# Editing a nanobody against the UvrC GIY-YIG domain

The target is the GIY-YIG domain of UvrABC system protein C from Aquifex aeolicus.

Target sequence: EKPGVYLFKKGNRPIYIGKAKNLKKRLLQHLKASEYDSKERAIISNSDNLEWIVTRNEYEALVLEIDLIQQYKPRYNV

Starting nanobody, numbered sequentially along the chain: QVQLVESGGGLVQAGGSLRLSCAASGFTGSPFLMAWFRRAPGKEREFVAAIVWEDGETFYTDSVKGRFTISRDHAKNTVSLQMNSLRPEDTAVYYCATLPEDSGRFYWGQGTRVTVSA

In silico complex, binder last:
């Protein structure tokens, strides 16, 4: 269990960025939500890559998440 | 190097069944997640089903629930998709995908073609 930032990607383009304490648990949450939520389904079905960046703590994950969302403006981070 | 090989595609009449299989190799560990996606002609790839490798929890898109069953075989590192009550709308190239335990990247097979005739 490590804090970090994950990127759902299509090719090299991030389409959704989030943070988590545990990537696997968060991925399962997205999969469960995709059964009921059209936005979550779109994230899953349009992704062909998942990138995970480990951080030292949750604060660094929050800062990194904000920076990456600002930099890439992913389609599904609204 | 992770490799995925799909098999079992073909032509079937509506109402029929097919079983797809995907053999995975080249892991340094084990899969975390194995999944099936499909791409119908002229459409984007869409999620079909997934299975968590260790505990067997499954996930399905709404349009296939009750008709498709994903399963895994730990000994062979294979995942299968049993497709029953097939409809012409299920016509697509079906891709196997995996997220290995020690990777943040999905790996994809080349796909197997399923055609469902009316």
């Amino acid at each position: 269990e490590k804090p970090g930032v994950y990127l759902f990607k299509k090719g090299n383009r991030p389409i959704y960025i989030g943070k988590a304490k545990n990537l696997k648990k968060r991925l399962l949450q997205h999969l469960k939500a995709s059964e009921y939520d059209s936005k979550e389904r779109a994230i899953i079905s349009n992704s062909d890559n998942l990138e995970w960046i480990v951080t030292r703590n949750e604060y660094e994950a929050l800062v990194l998440e904000i920076d990456l969302i600002q930099q890439y403006k992913p389609r599904y981070n609204v | 190097q992770v490799q995925l090989v799909e098999s079992g595609g073909g032509l079937v009449q509506a109402g029929g069944s097919l079983r797809l299989s995907c053999a995975a190799s080249g892991f340094t560990g084990s899969p975390f997640l194995m999944a099936w996606f499909r791409r119908a002609p002229g459409k984007e790839r869409e999620f079909v089903a997934a299975i968590v490798w260790e505990d067997g929890e499954t996930f399905y898109t709404d349009s296939v629930k009750g008709r498709f069953t994903i399963s895994r075989d730990h000994a062979k590192n294979t995942v299968s998709l049993q497709m029953n009550s097939l409809r012409p709308e299920d016509t697509a190239v079906y891709y196997c995908a995996t997220l290995p335990e020690d990777s943040g990247r999905f790996y994809w097979g080349q796909g197997t073609r399923v055609t469902v005739s009316a």

All structures and binding outcomes here are computed predictions, not measurements.

## Mutant 1

What does p.Leu99Trp/p.Gly104Ile, in the binder's CDR3, do to the interface?

Prediction: The modelled interface deteriorates, so the starting design stays. Originally, Leu99 grazes target Leu27 and Leu50, while Gly104 makes backbone hydrogen bonds with target Leu50 and Glu51. The mutant cannot be placed reliably. Added bulk may crowd the site, but neither edit can be singled out.

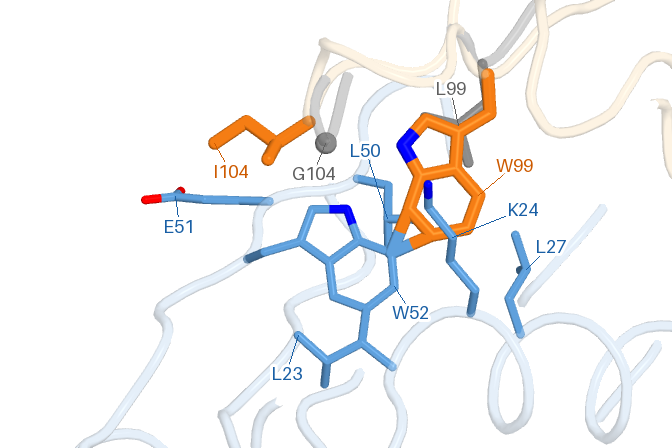
The p.Leu99Trp/p.Gly104Ile edits, with old side chains gray, new ones orange, and target residues including Leu27, Leu50 and Glu51 blue. Here and below, any dashes link polar atoms that lie close in one sampled model; the discussion ignores those that don't recur across predictions.

## Mutant 2

How does the binder fare with p.Phe59Ser in CDR2?

Prediction: This edit makes the modelled interface deteriorate and is dropped. Phe59 lies against the target's helical residues Leu28, Leu31 and Lys32, whereas serine leaves the pose uncertain. A small polar group probably cannot cover these leucines as the ring does.

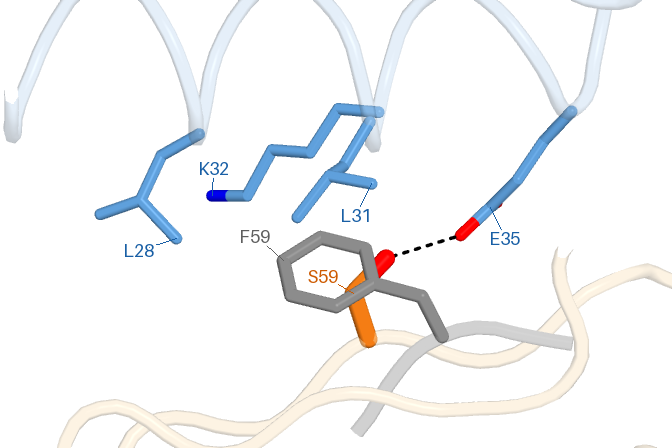
The p.Phe59Ser edit beside target Leu28, Leu31, Lys32 and Glu35.

## Mutant 3

What follows from p.Gly104Thr in CDR3?

Prediction: The modelled interface improves greatly, making this the best design so far. Thr104 keeps glycine's backbone bond to target Leu50, loses the one to Glu51, and rests against Trp52. Binder Phe47 also gains a backbone hydrogen bond to target Ser45. Threonine favors extended backbones, so it plausibly suits pairing with the target strand while adding packing surface.

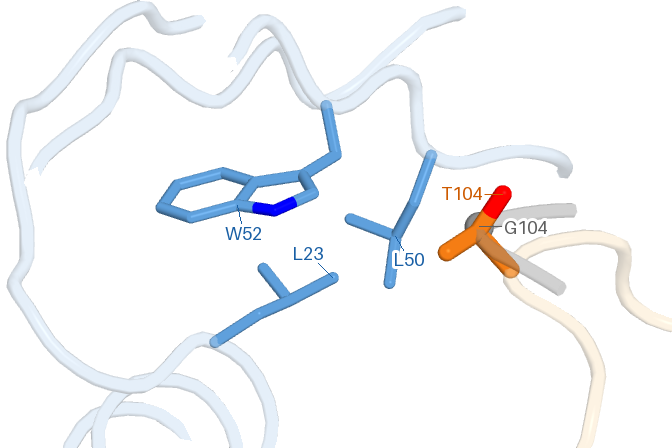
The p.Gly104Thr edit with target Leu23, Leu50 and Trp52.

## Mutant 4

What is the effect of p.Pro100Leu, also in CDR3?

Prediction: The modelled interface is essentially unchanged, and the edit is not kept. Pro100 has no consistent target contact, and leucine only brushes target Lys24. Changes elsewhere may cancel out: binder Glu57 gains a salt bridge to target Lys32, for example, while binder Phe37 leaves target Ile44.

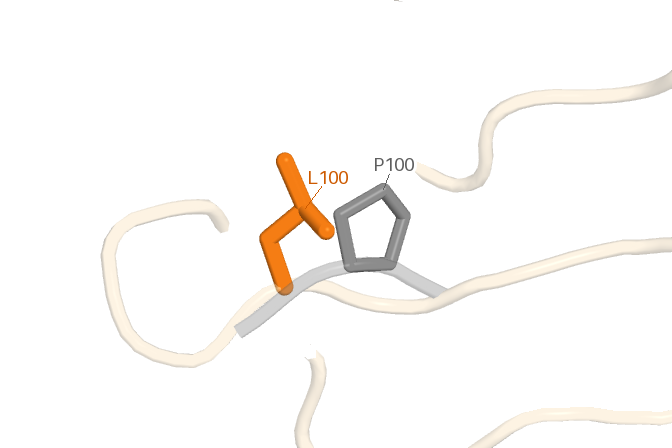
The p.Pro100Leu edit, with no target residue near enough to draw.

## Mutant 5

How does the design respond to the CDR3 edit p.Asp102Ser?

Prediction: Its modelled interface deteriorates, so Asp102 stays. Neither side chain steadily touches the target, leaving no local explanation. Farther away, binder Glu44 loses its salt bridge to target Lys10 and approaches the like-charged target Asp48, which may contribute.

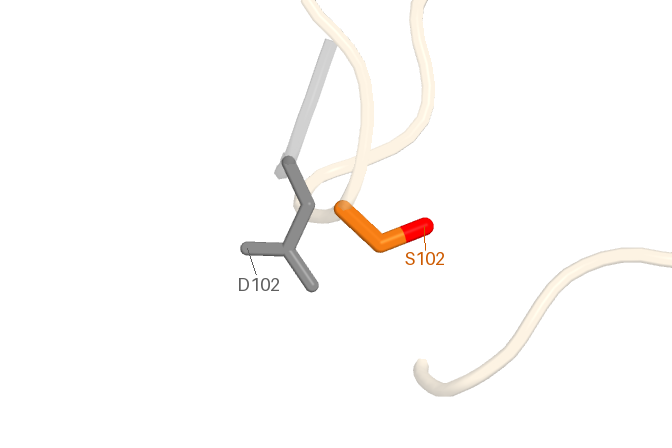
The p.Asp102Ser edit, with the old binder overlaid on the new pose and no target residue within drawing range.

## Mutant 6

What happens with p.Phe32Leu in CDR1?

Prediction: The modelled interface deteriorates sharply, and the edit is discarded. Phe32 sits against target Lys24 and Leu28; with leucine, no dependable pose emerges. Hydrophobicity alone seems insufficient, perhaps because a broad, flat ring better spans the target's leucine and the carbon chain of its lysine.

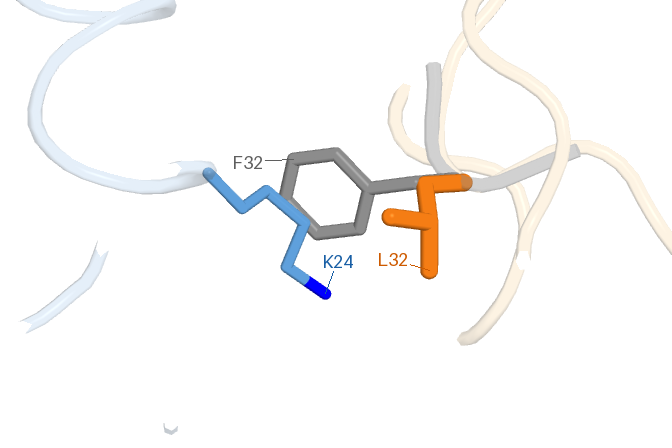
The p.Phe32Leu edit near target Lys24, with the old binder overlaid on the new pose.

## Mutant 7

How does p.Pro31Ile/p.Pro100Leu, spanning CDR1 and CDR3, compare with the best design so far?

Prediction: The modelled interface improves, and both edits carry forward. Neither proline contacts the target steadily, nor does Ile31, and Leu100 merely skims target Lys24. Binder Glu44 even loses its salt bridge to target Lys10, so contacts do not explain the gain. Since p.Pro100Leu alone is neutral, Ile31 appears to matter, by itself or with Leu100, possibly by relaxing a proline's constraint on the loop.

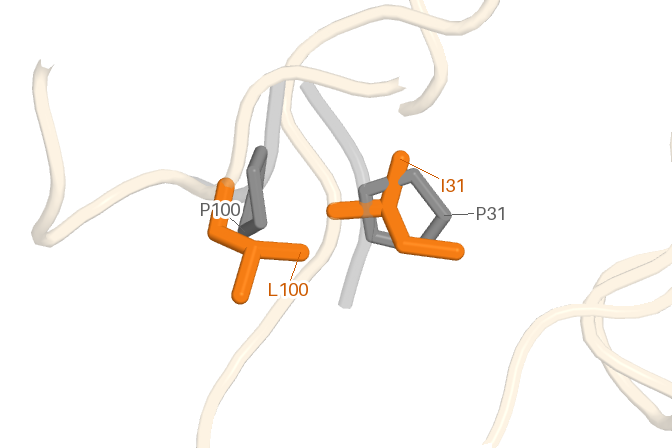
The p.Pro31Ile/p.Pro100Leu edits, with no target residue close enough to show.

## Mutant 8

What does p.Ala50Tyr do in the binder's CDR2?

Prediction: With tyrosine the modelled interface deteriorates, so alanine remains. Ala50 only just reaches target Leu31, while Tyr50 packs against both Leu28 and Leu31. However, binder Leu33 and Phe47 lose their hold on target Leu31, suggesting that the new ring displaces useful neighbors.

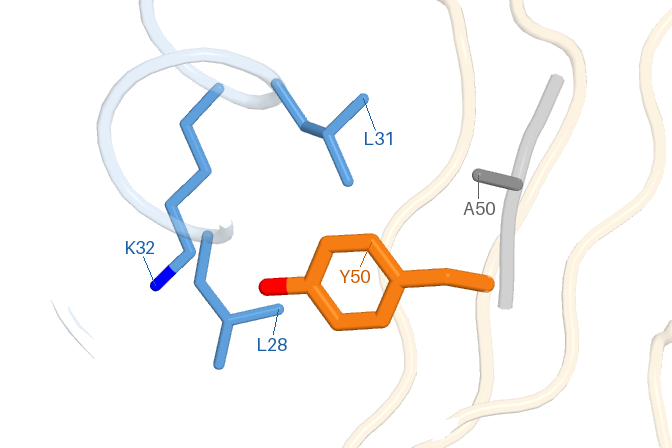
The p.Ala50Tyr edit with target Leu28, Leu31 and Lys32.

## Mutant 9

What comes of p.Phe106Tyr in CDR3?

Prediction: A slight improvement in the modelled interface makes this the best design so far. Phe106 leans on target Asp48, and tyrosine extends that contact along the strand to Asn49 and Leu50. Binder Thr104 now packs against target Leu50 too. A ring with a polar tip may suit this partly polar surface.

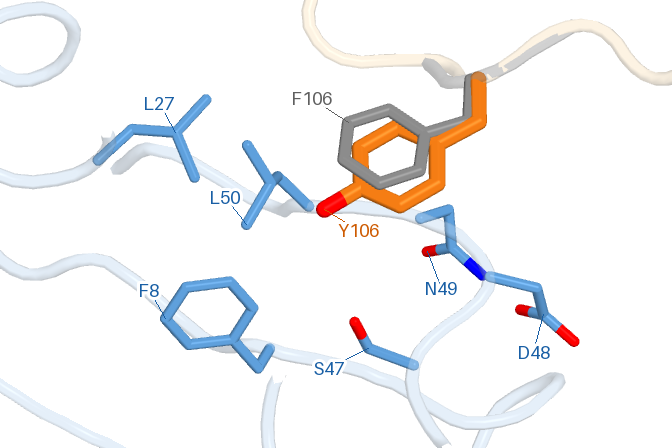
The p.Phe106Tyr edit among target residues including Asp48, Asn49 and Leu50.

## Mutant 10

How does p.Ala50Leu in CDR2 affect the design?

Prediction: The modelled interface deteriorates severely, and Ala50 is retained. Its light contact with target Leu31 gives way to an uncertain pose. Leucine fares worse than the larger tyrosine, so its branched shape, as well as its bulk, may fit poorly here.

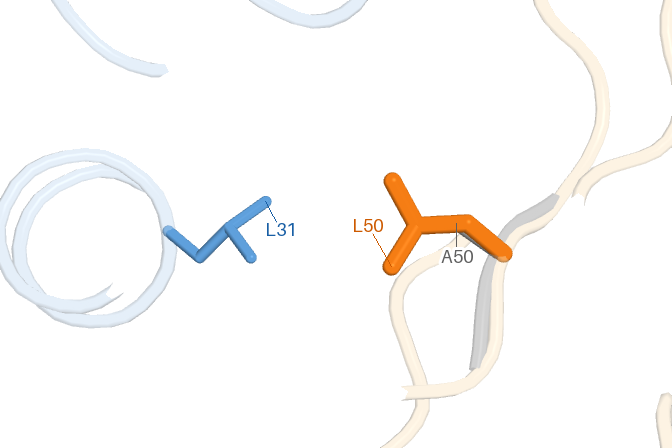
The p.Ala50Leu edit near target Leu31, with the old binder superimposed on the new pose.

## Mutant 11

What results from p.Thr104Ser in CDR3?

Prediction: The modelled interface deteriorates; threonine stays. Thr104 both hydrogen-bonds to the backbone of target Leu50 and packs against that residue. Serine makes only glancing contact with target Leu23 and the strand from Asn49 to Trp52. Because serine keeps the hydroxyl, threonine's methyl branch probably helps seat the loop.

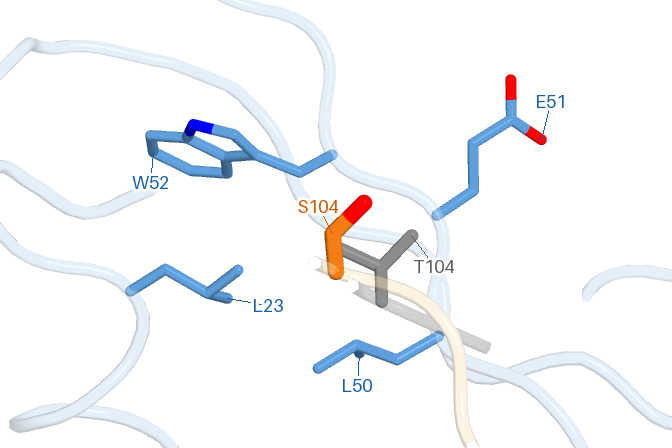
The p.Thr104Ser edit with target Leu23, Leu50, Glu51 and Trp52.

## Mutant 12

Where does the CDR3 edit p.Leu99Ala leave the design?

Prediction: The modelled interface deteriorates greatly, so the edit is dropped. Leu99 lightly touches target Leu27 and Leu50, while alanine makes no lasting contact. Binder Leu33 also loses target Leu31, and binder Phe37 loses target Ser45. Leu99 may therefore support the surrounding binding surface despite its modest direct contacts.

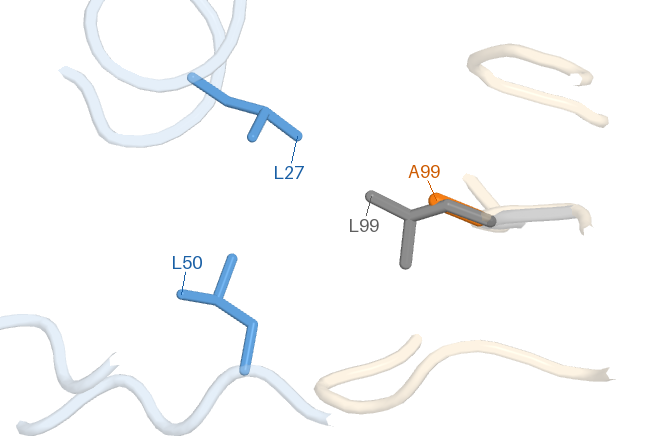
The p.Leu99Ala edit beside target Leu27 and Leu50.

## Mutant 13

What does p.Thr104Asp in CDR3 bring about?

Prediction: A large deterioration of the modelled interface follows, and Thr104 is kept. Aspartate rests on target Trp52 but gives up threonine's hydrogen bonds and packing with target Leu50. Binder Phe37 also parts from target Ile44 and Ser45. A carboxylate is costly to strip of water and likely ill-suited to this nonpolar neighborhood.

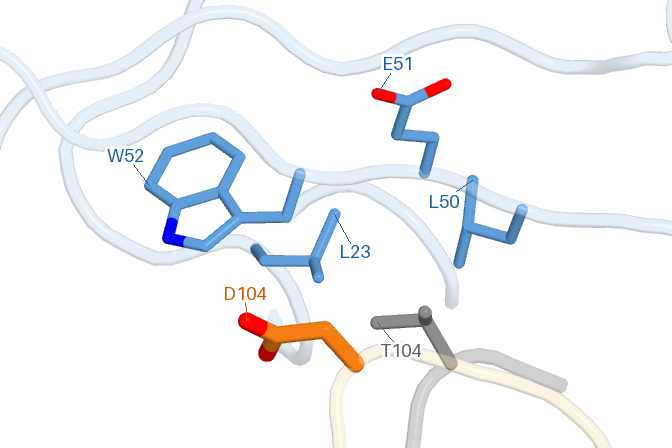
The p.Thr104Asp edit with target Leu23, Leu50, Glu51 and Trp52.

## Mutant 14

How does p.Tyr106Arg in CDR3 turn out?

Prediction: Here the modelled interface deteriorates steeply, leaving tyrosine in place. Arginine trades the ring's packing along target Asp48 to Leu50 for hydrogen bonds with target Ser47 and Asn49. Binder Arg45 gains a salt bridge to target Asp48, but binder Thr104 loses its backbone pairing and packing with target Leu50. The new polar contacts apparently cannot replace a close fit along the strand.

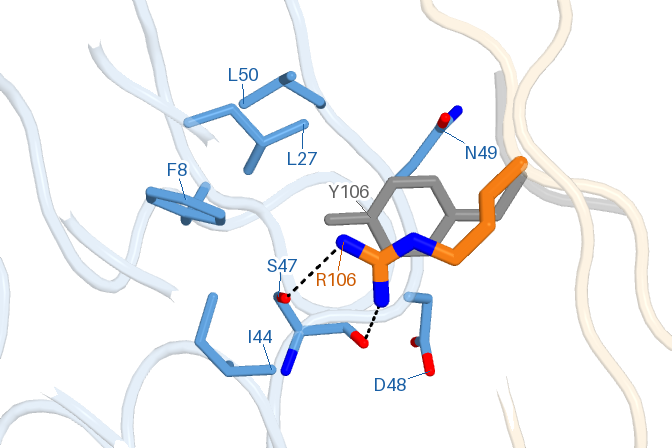
The p.Tyr106Arg edit among target residues including Ser47, Asp48, Asn49 and Leu50.

## Mutant 15

What is the effect of p.Phe32Val/p.Glu101Gln, in CDR1 and CDR3?

Prediction: The modelled interface deteriorates drastically, and neither edit is adopted. Valine removes the ring that covers target Lys24 and Leu28, and glutamine removes the charge that pairs with Lys24. No trustworthy pose remains. Losing the ring could suffice, as p.Phe32Leu suggests, so the salt bridge's importance is unresolved.

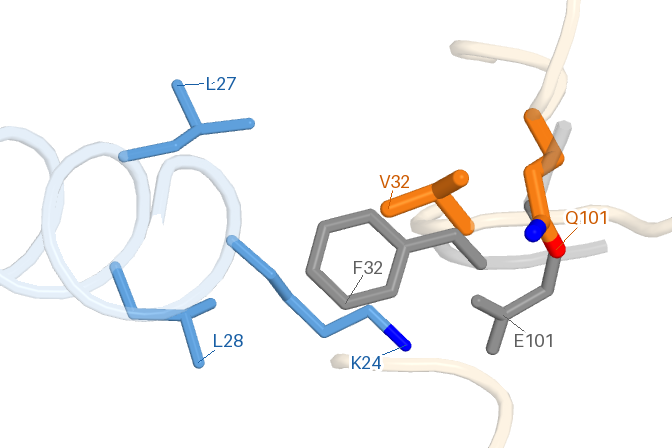
The p.Phe32Val/p.Glu101Gln edits with target Lys24, Leu27 and Leu28.

## What the predictions favor

The best design overall is mutant 9, carrying p.Pro31Ile/p.Pro100Leu/p.Gly104Thr/p.Phe106Tyr. Its interface is confidently modelled and greatly improved over the start.

Final sequence: QVQLVESGGGLVQAGGSLRLSCAASGFTGSIFLMAWFRRAPGKEREFVAAIVWEDGETFYTDSVKGRFTISRDHAKNTVSLQMNSLRPEDTAVYYCATLLEDSTRYYWGQGTRVTVSA

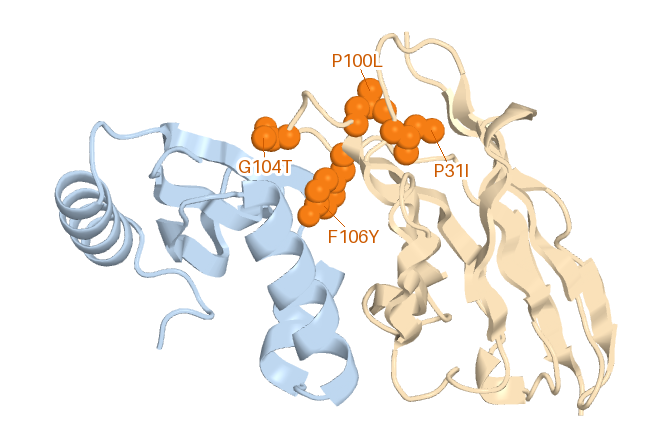
The whole final complex, with the target pale blue, the binder pale orange, and side chains that differ from the start as orange spheres.

Along the target strand from Asp48 to Trp52, the predictions favor backbone pairing supported by close packing. Threonine at binder position 104 gives the largest gain and outperforms glycine, serine and aspartate. Binder position 106 does best with an aromatic ring, tyrosine slightly ahead of phenylalanine and arginine far behind.

Against the target's helical face, from Lys24 to Lys32, they favor phenylalanine at binder positions 32 and 59, with a small alanine at 50 and leucine retained at 99. Ile31 with Leu100 is preferred to the binder's original prolines, for reasons the contacts leave open. The final model also pairs binder Glu101 and Lys65 with target Lys24 and Glu35, respectively, and sets framework Phe37 and Phe47 against target Ile44, though no mutant tests these individually.

For predicted binding, the changes to avoid are removing the contacting rings, enlarging binder position 50, and trading the fit at target Leu50 for extra polar contacts. Even residues with little or no direct contact, such as binder Leu99 and Asp102, cannot be assumed free to change.